# Mutating a minibinder against UlaG

The target is the L-ascorbate metabolism protein UlaG from Caldanaerobius: MKIKHIAHACFYVEADGKRIVMDPFDSSMGFSMPELYADIVTSSHGHFDHNYIEGVKGDPEAVTTSGEHNVKGVDITGVQVFHDKEKGAKRGINNVYVFKGLEGINLCHMGDLGHILSFDDLQAIGPVDVLMLPVGGYFTIEPDEAVYVAKQINPKIVIPMHYMSENASKYEGYNLPIKPVEAFLDLIGDAQFMDELIISKDTLPEKMQVVVLKEQI

The starting binder has 90 residues: QFEYYRDRARRARGRPDFPAPFRRTLEELVDELLLEQFRRERGRDAIDALLAKRRRLRAIIDEIQEEAEENGDSDEEFLDQAIEQLVEAV

Computed backbone of the complex, before any changes:
Amino acid sequence: MKIKHIAHACFYVEADGKRIVMDPFDSSMGFSMPELYADIVTSSHGHFDHNYIEGVKGDPEAVTTSGEHNVKGVDITGVQVFHDKEKGAKRGINNVYVFKGLEGINLCHMGDLGHILSFDDLQAIGPVDVLMLPVGGYFTIEPDEAVYVAKQINPKIVIPMHYMSENASKYEGYNLPIKPVEAFLDLIGDAQFMDELIISKDTLPEKMQVVVLKEQI
Amino acid sequence: QFEYYRDRARRARGRPDFPAPFRRTLEELVDELLLEQFRRERGRDAIDALLAKRRRLRAIIDEIQEEAEENGDSDEEFLDQAIEQLVEAV
């Protein structure tokens, strides 16, 4: 399995002969999404920074709803959570996507999670090996809440996303008061910094590791 | 508020899909108690303490459910004691 962090909440994954793009964005973010080809695209919710499905090439099949999906032989569970702490009243719903048994690995993208997880949420998500987790705060869970969620799920690998990156900080029009990744790292512990992640079920760490991936923009 | 959870738990014991709705009622109570605790206490040490409480509270829910399954009778005293046990464990 190969995992690349494109930018923000957008990821590119190669696994089981499939190309998967998660939460694609348009140029309104101030930086352009690279040309991506995919067989499958997911979007956690309807915000412009997570739902630019039209920008993904290769005629992908889109998953944008909750429930159980089998898409080109890939099992995907959508778990409905909220983009706020008020059961969606402020910012609406957010779908967590769990890719089950992808090269024997359970991969989870939290989208713009706004709250810590209930017993029901954790049961619906199930076991997770690799977690893509928002850590920037403001419109998503705060850095300390993100530590709590990471420990609730207890994955083998945590990949922070949706934080104030160096690239985002250089864009004059980008004014979201989200925190840098260090706000999360200072609380959860040491991280590995990589350009891309190449893993298999047999190479997963024994205990949780934090992996910060270089943005590919 | 605790009366709401007690009444739901009592009704859930009489359902044909018991114990699932009974367990869900206790879990919702615990979720609310832990969320309130987190709102009052933030920081790294508080997070580890809350996770430990969650593990302990889950074990208490397991015991309450097991007792409810073994003792086919529902009484108000049992449910009051079960809820009190969860509240005191927070």

The site is largely helical, spanning the target's Ile116 to Gln123, Asp144 to Asn154, and Asp186 and Leu187. Residues numbered above 90 below belong to the target, and all others to the binder. Every structure and outcome here is a prediction, with no affinity measurement behind it.

## Arginine 54 to tyrosine, aspartate 75 to serine

What happens when Arg54, which rests against Phe119 from helix 3, changes along with the non-contacting loop residue Asp75?

The variant ranks higher and becomes the current lead. Tyr54 reaches Leu122 and Gln152 as well as Phe119, while Ser75 makes no contact. The ring plausibly suits this partly hydrophobic patch, though neither mutation is tested alone.

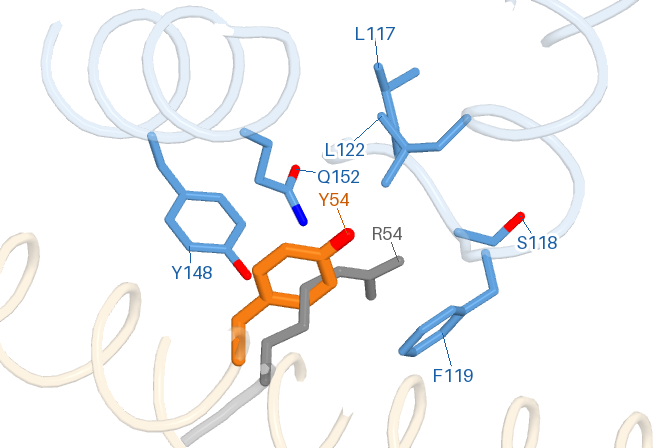
Arginine 54 to tyrosine near Phe119, Leu122 and Gln152, with the old side chain gray, the new orange and target residues blue. Only one of the repeated predictions is pictured each time, with dashes for its possible hydrogen bonds; the discussion ignores those that don't recur across predictions.

## Leucine 35 to phenylalanine, leucine 50 to tyrosine

Can aromatic rings replace the leucines touching Ile116 and Tyr148, respectively?

The variant ranks far lower. The binder shifts, placing Phe35 against Pro177 and Tyr50 against Pro180, and Ile47 loses Tyr148. The rings may be too bulky for the original arrangement.

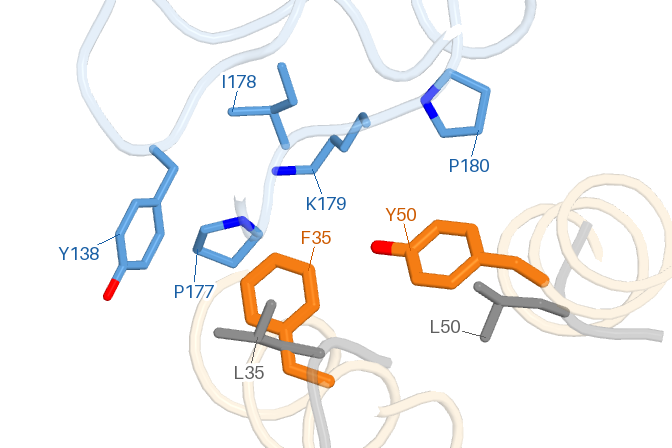
Leucine 35 to phenylalanine and leucine 50 to tyrosine near Pro177 and Pro180, with the old binder overlaid on the new pose.

## Phenylalanine 38 to tyrosine, arginine 42 to alanine, isoleucine 47 to glutamate

How do three mutations around Asp144 fare? Phe38 touches Ile116, Asp144 and Glu145; Arg42 forms a salt bridge with Asp144; and Ile47 meets Asp144, Val147 and Tyr148.

They are predicted to destabilize the complex greatly, and no reliable pose emerges. Removing a positive charge and adding a negative one beside an acidic patch is a likely cause.

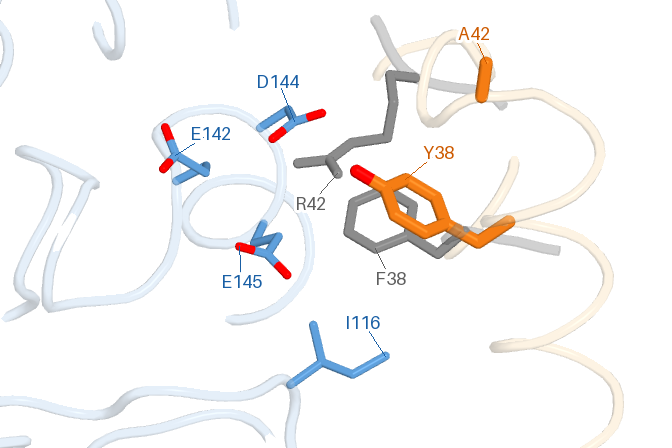
Phenylalanine 38 to tyrosine and arginine 42 to alanine, overlaid on the earlier pose near Asp144 and Glu145.

## Arginine 11 to glutamate, valine 30 to alanine

What follows from shrinking Val30, which touches Phe119 from helix 2, and reversing a charge away from the interface in helix 1?

This variant outperforms the current lead in silico and replaces it. Ala30 still touches Phe119, Glu11 makes no contact, and Glu28 no longer sits near the like-charged Asp120. Reduced repulsion or alanine's preference for helices may contribute.

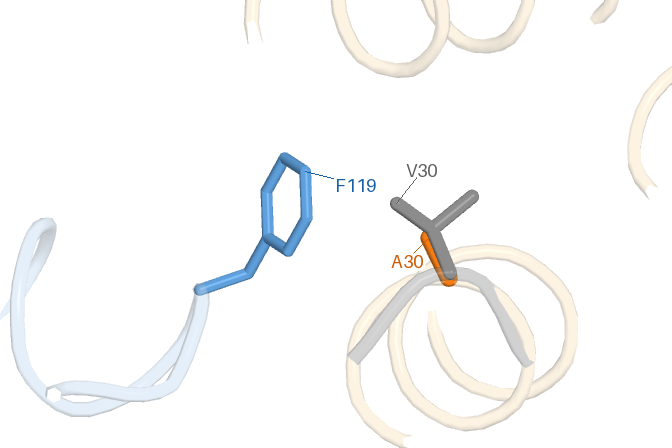
Valine 30 to alanine beside Phe119.

## Phenylalanine 38 to aspartate, leucine 51 to valine

Can Phe38 become acidic while Leu51, which lies against Tyr148, Lys151 and Gln152 from helix 3, gets shorter?

The variant ranks far worse, with no dependable placement on the target. Asp38 would trade ring packing for a negative charge beside Asp144 and Glu145, making it the likelier culprit.

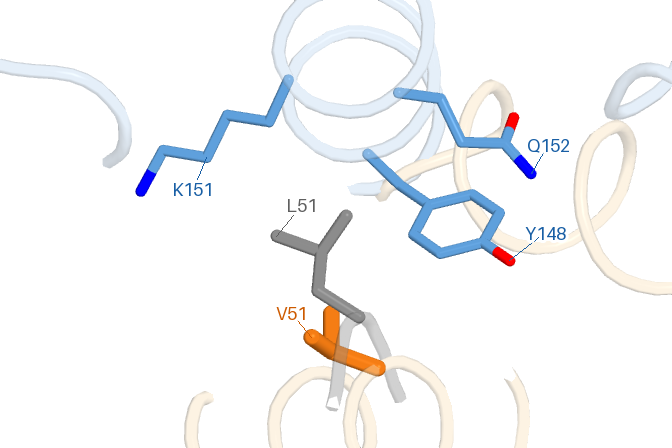
Leucine 51 to valine, overlaid on the earlier pose near Tyr148, Lys151 and Gln152.

## Leucine 26 to alanine, leucine 51 to isoleucine, tyrosine 54 to phenylalanine

What if Leu51 is reshaped against Tyr148, Tyr54 loses its hydroxyl near Gln152, and the non-contacting Leu26 shrinks?

Together they are expected to hurt substantially. Ile51 keeps all of leucine's partners, but Phe54 loses Gln152 and Phe38 loses Ile116. The hydroxyl may matter, although Ala26 could also weaken the binder's fold.

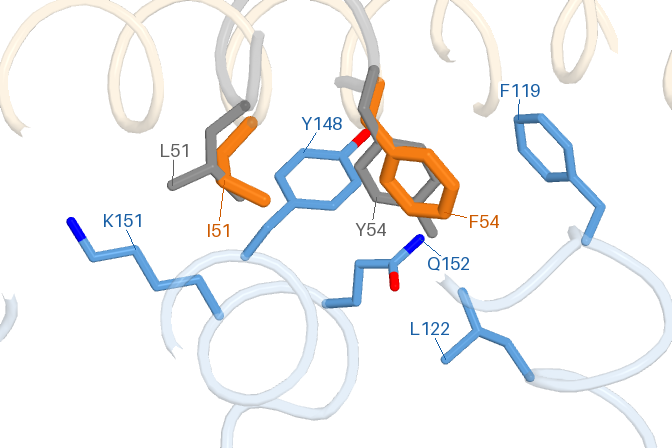
Tyrosine 54 to phenylalanine and leucine 51 to isoleucine near Phe119, Tyr148 and Gln152.

## Leucine 50 to alanine, leucine 51 to lysine

How much do the two leucines covering Tyr148 matter?

The variant underperforms badly in silico and yields no trustworthy pose. Ala50 offers less hydrophobic surface, and Lys51 would bring a positive charge near Lys151; either could be responsible.

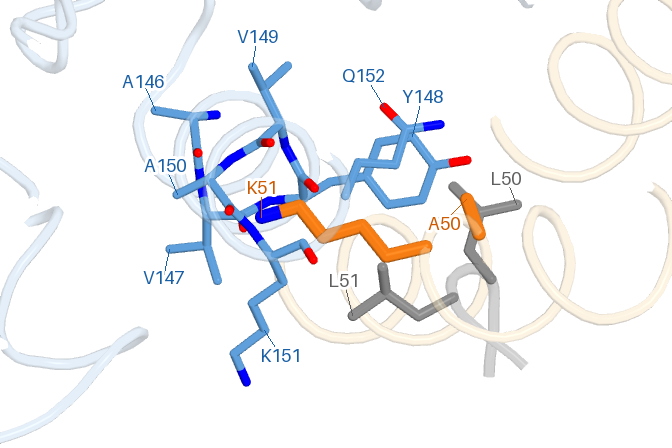
Leucine 51 to lysine and leucine 50 to alanine, overlaid on the earlier pose near Tyr148 and Lys151.

## Leucine 51 to methionine, arginine 58 to glutamine

Does a more flexible chain suit Leu51's place on Tyr148, Lys151 and Gln152, when Arg58, touching Phe119, also loses its charge?

The variant ranks lower. Gln58 keeps Phe119, and Met51 keeps Tyr148 and Lys151, but neither Met51 nor Tyr54 reaches Gln152. Leaving that glutamine uncovered may be the cost.

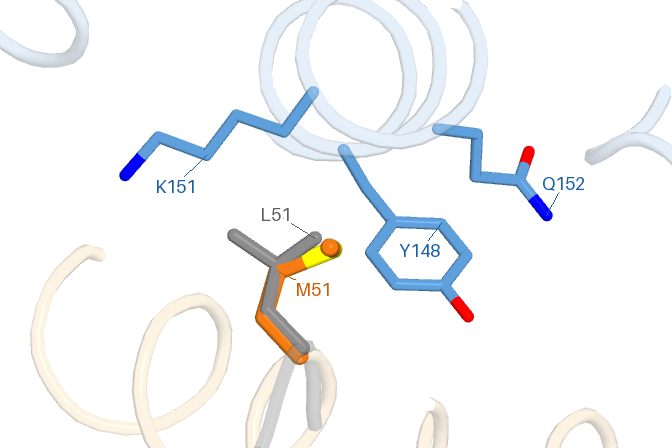
Leucine 51 to methionine beside Tyr148, Lys151 and Gln152.

## Leucine 34 to glutamine, isoleucine 47 to methionine, leucine 51 to tyrosine

What comes of changing three residues around Tyr148? Ile47 and Leu51 press against it, while Leu34 only grazes it and Phe119.

The variant ranks much worse, and its placement is uncertain. Tyr51 may crowd the interface, and polar Gln34 may suit the aromatic surroundings poorly.

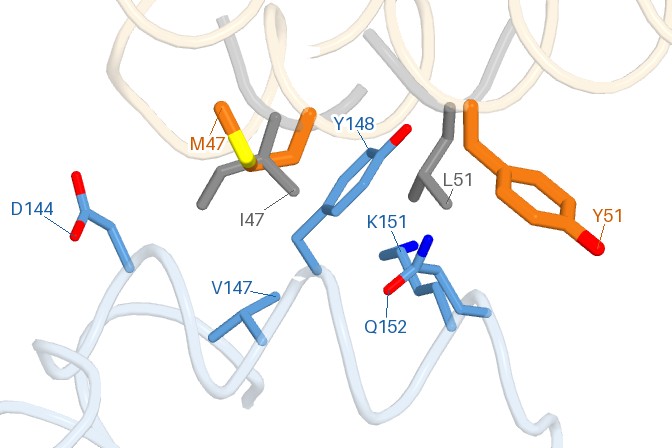
Leucine 51 to tyrosine and isoleucine 47 to methionine near Val147, Tyr148 and Lys151.

## Glutamate 28 to asparagine, tyrosine 54 to leucine, glutamate 67 to aspartate

Can leucine stand in for Tyr54 on Phe119, Leu122 and Gln152, as two glutamates without steady contacts also change?

The combination is predicted to destabilize the complex markedly. Leu54 retains only Phe119, Asn28 brushes Asp120, and Asp67 makes no contact. Leucine probably lacks the reach to span this patch.

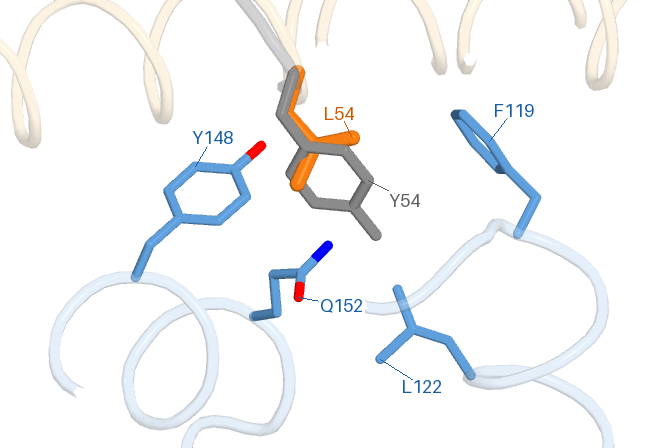
Tyrosine 54 to leucine near Phe119, Leu122 and Gln152.

## Leucine 34 to phenylalanine, arginine 42 to tryptophan

What do rings do in place of Leu34, at the fringe of Phe119 and Tyr148, and the loop's Arg42, now paired with both Asp144 and Glu145?

The variant ranks far lower, without a credible pose. Tryptophan cannot form those salt bridges, and the added bulk may compound the loss.

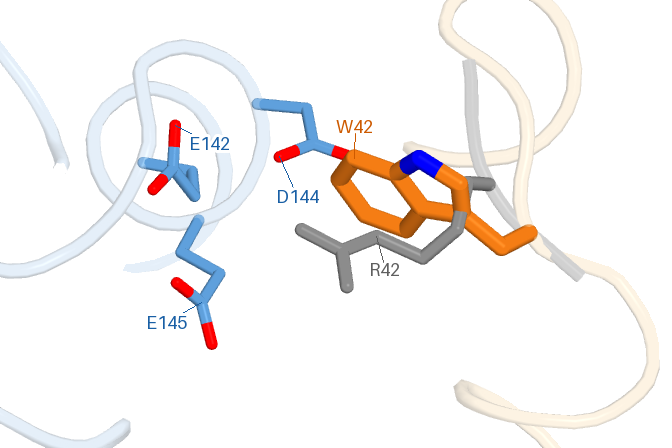
Arginine 42 to tryptophan, overlaid on the earlier pose near Asp144 and Glu145.

## Proline 21 to arginine, glutamate 27 to asparagine, leucine 51 to valine

How does shortening Leu51 against Tyr148, Lys151 and Gln152 fare with different companions? Pro21 makes no contact, while Glu27 touches Phe119 close to the acidic Asp120.

The variant ranks better and becomes the current lead. Asn27 keeps Phe119 and hydrogen-bonds to Asp120, plausibly turning repulsion into attraction. Arg21 stays clear of the target, and Val51 keeps Tyr148 and Lys151. Leu34 and Ile61 now rest against Phe119, and Arg55 bonds to Lys151's backbone. Valine is evidently tolerated here, which strengthens the earlier suspicion of Asp38.

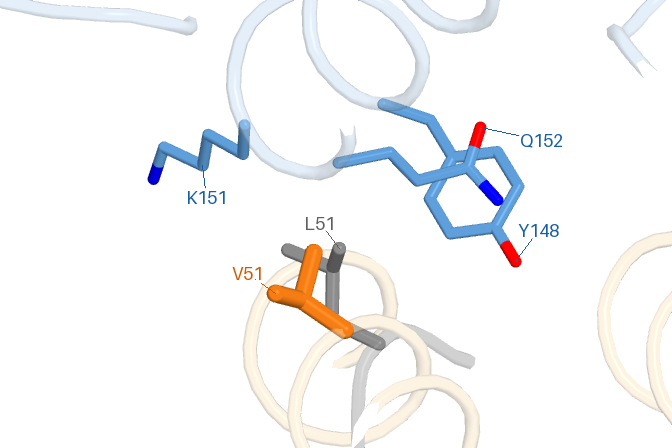
Leucine 51 to valine beside Tyr148, Lys151 and Gln152.

## Phenylalanine 38 to histidine, arginine 55 to glutamate

Can a polar ring replace Phe38 across Ile116, Asp144, Glu145 and Tyr148, while Arg55, bonded to Lys151's backbone, turns acidic?

The pair is expected to hurt. His38 keeps Ile116 and hydrogen-bonds to Glu145, but loses Asp144 and Tyr148. Arg42's bridge to Glu145 disappears, and Glu55 has no steady partner. The new bond may not repay these losses.

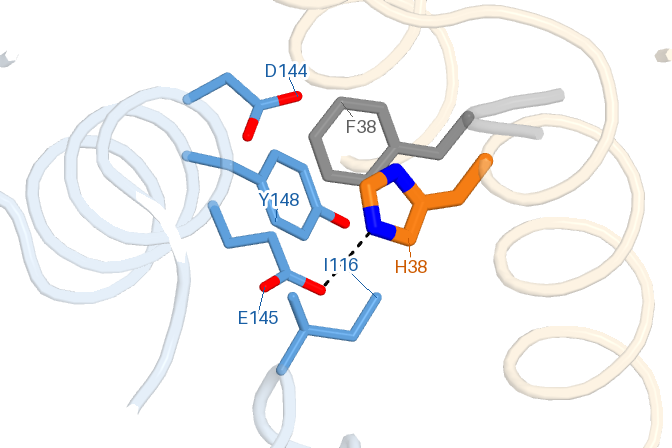
Phenylalanine 38 to histidine near Ile116, Asp144, Glu145 and Tyr148.

## Arginine 24 to lysine, leucine 35 to alanine, glycine 72 to arginine

What about Arg24, which skims Asp120, and Leu35 and Gly72, which have no steady contacts in the current lead?

The ranking is essentially unchanged, so the current lead stays. Lys24 also skims Asp120, and the others remain out of contact, which probably explains the tolerance.

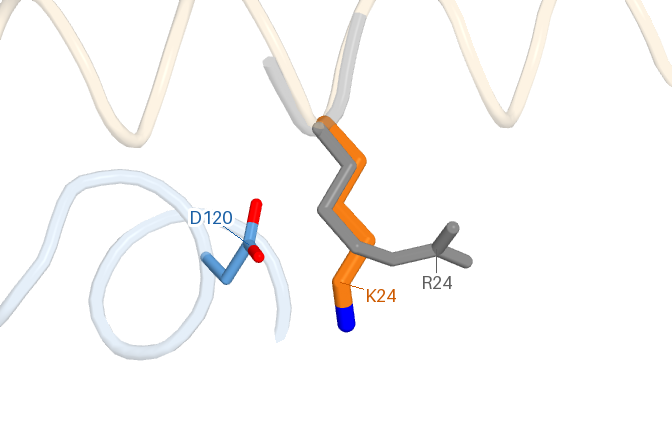
Arginine 24 to lysine near Asp120.

## Alanine 52 to glutamate, serine 74 to glycine

Do mutations at two non-contacting positions, in helix 3 and a loop, register?

The variant ranks about level and is not carried forward. Neither new residue meets the target. Arg55 loses its bond to Lys151, suggesting that this bond is dispensable.

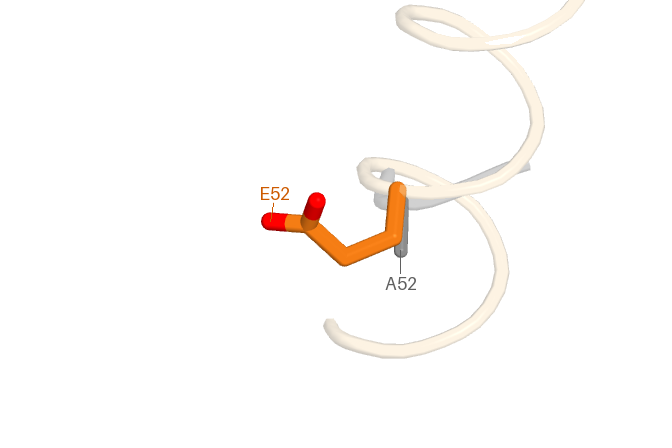
Alanine 52 to glutamate, with no target residue near enough to draw.

## What the target wants from a binder

The best design carries Glu11, Arg21, Asn27, Ala30, Val51, Tyr54 and Ser75. It ranks far higher than the start, with a confidently predicted interface.

Its sequence is: QFEYYRDRAREARGRPDFPARFRRTLNELADELLLEQFRRERGRDAIDALVAKYRRLRAIIDEIQEEAEENGDSSEEFLDQAIEQLVEAV

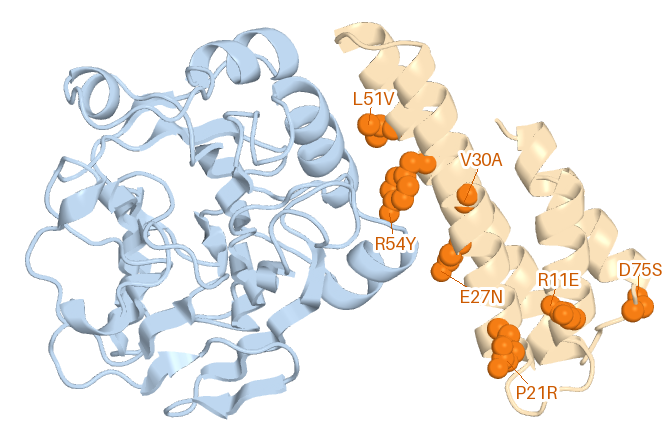
The final complex, with the target pale blue, the binder pale orange and mutated side chains as orange spheres.

The predictions favor covering two target aromatics. Around Phe119, they favor small Ala30, hydrophobic Leu34 and a tyrosine at 54 that also reaches Leu122 and Gln152. Around Tyr148, they favor Phe38 and aliphatic side chains at 47, 50 and 51, with leucine or valine at 51.

Polar partners complete the modelled interface: Arg42 for Asp144 and Glu145, Asp48 for Lys151, and neutral Asn27 for Asp120. The predictions disfavor acids at 38 or 47, losing Arg42, and larger rings at 34, 50 or 51. Because the mutations come in groups, these preferences remain inferences.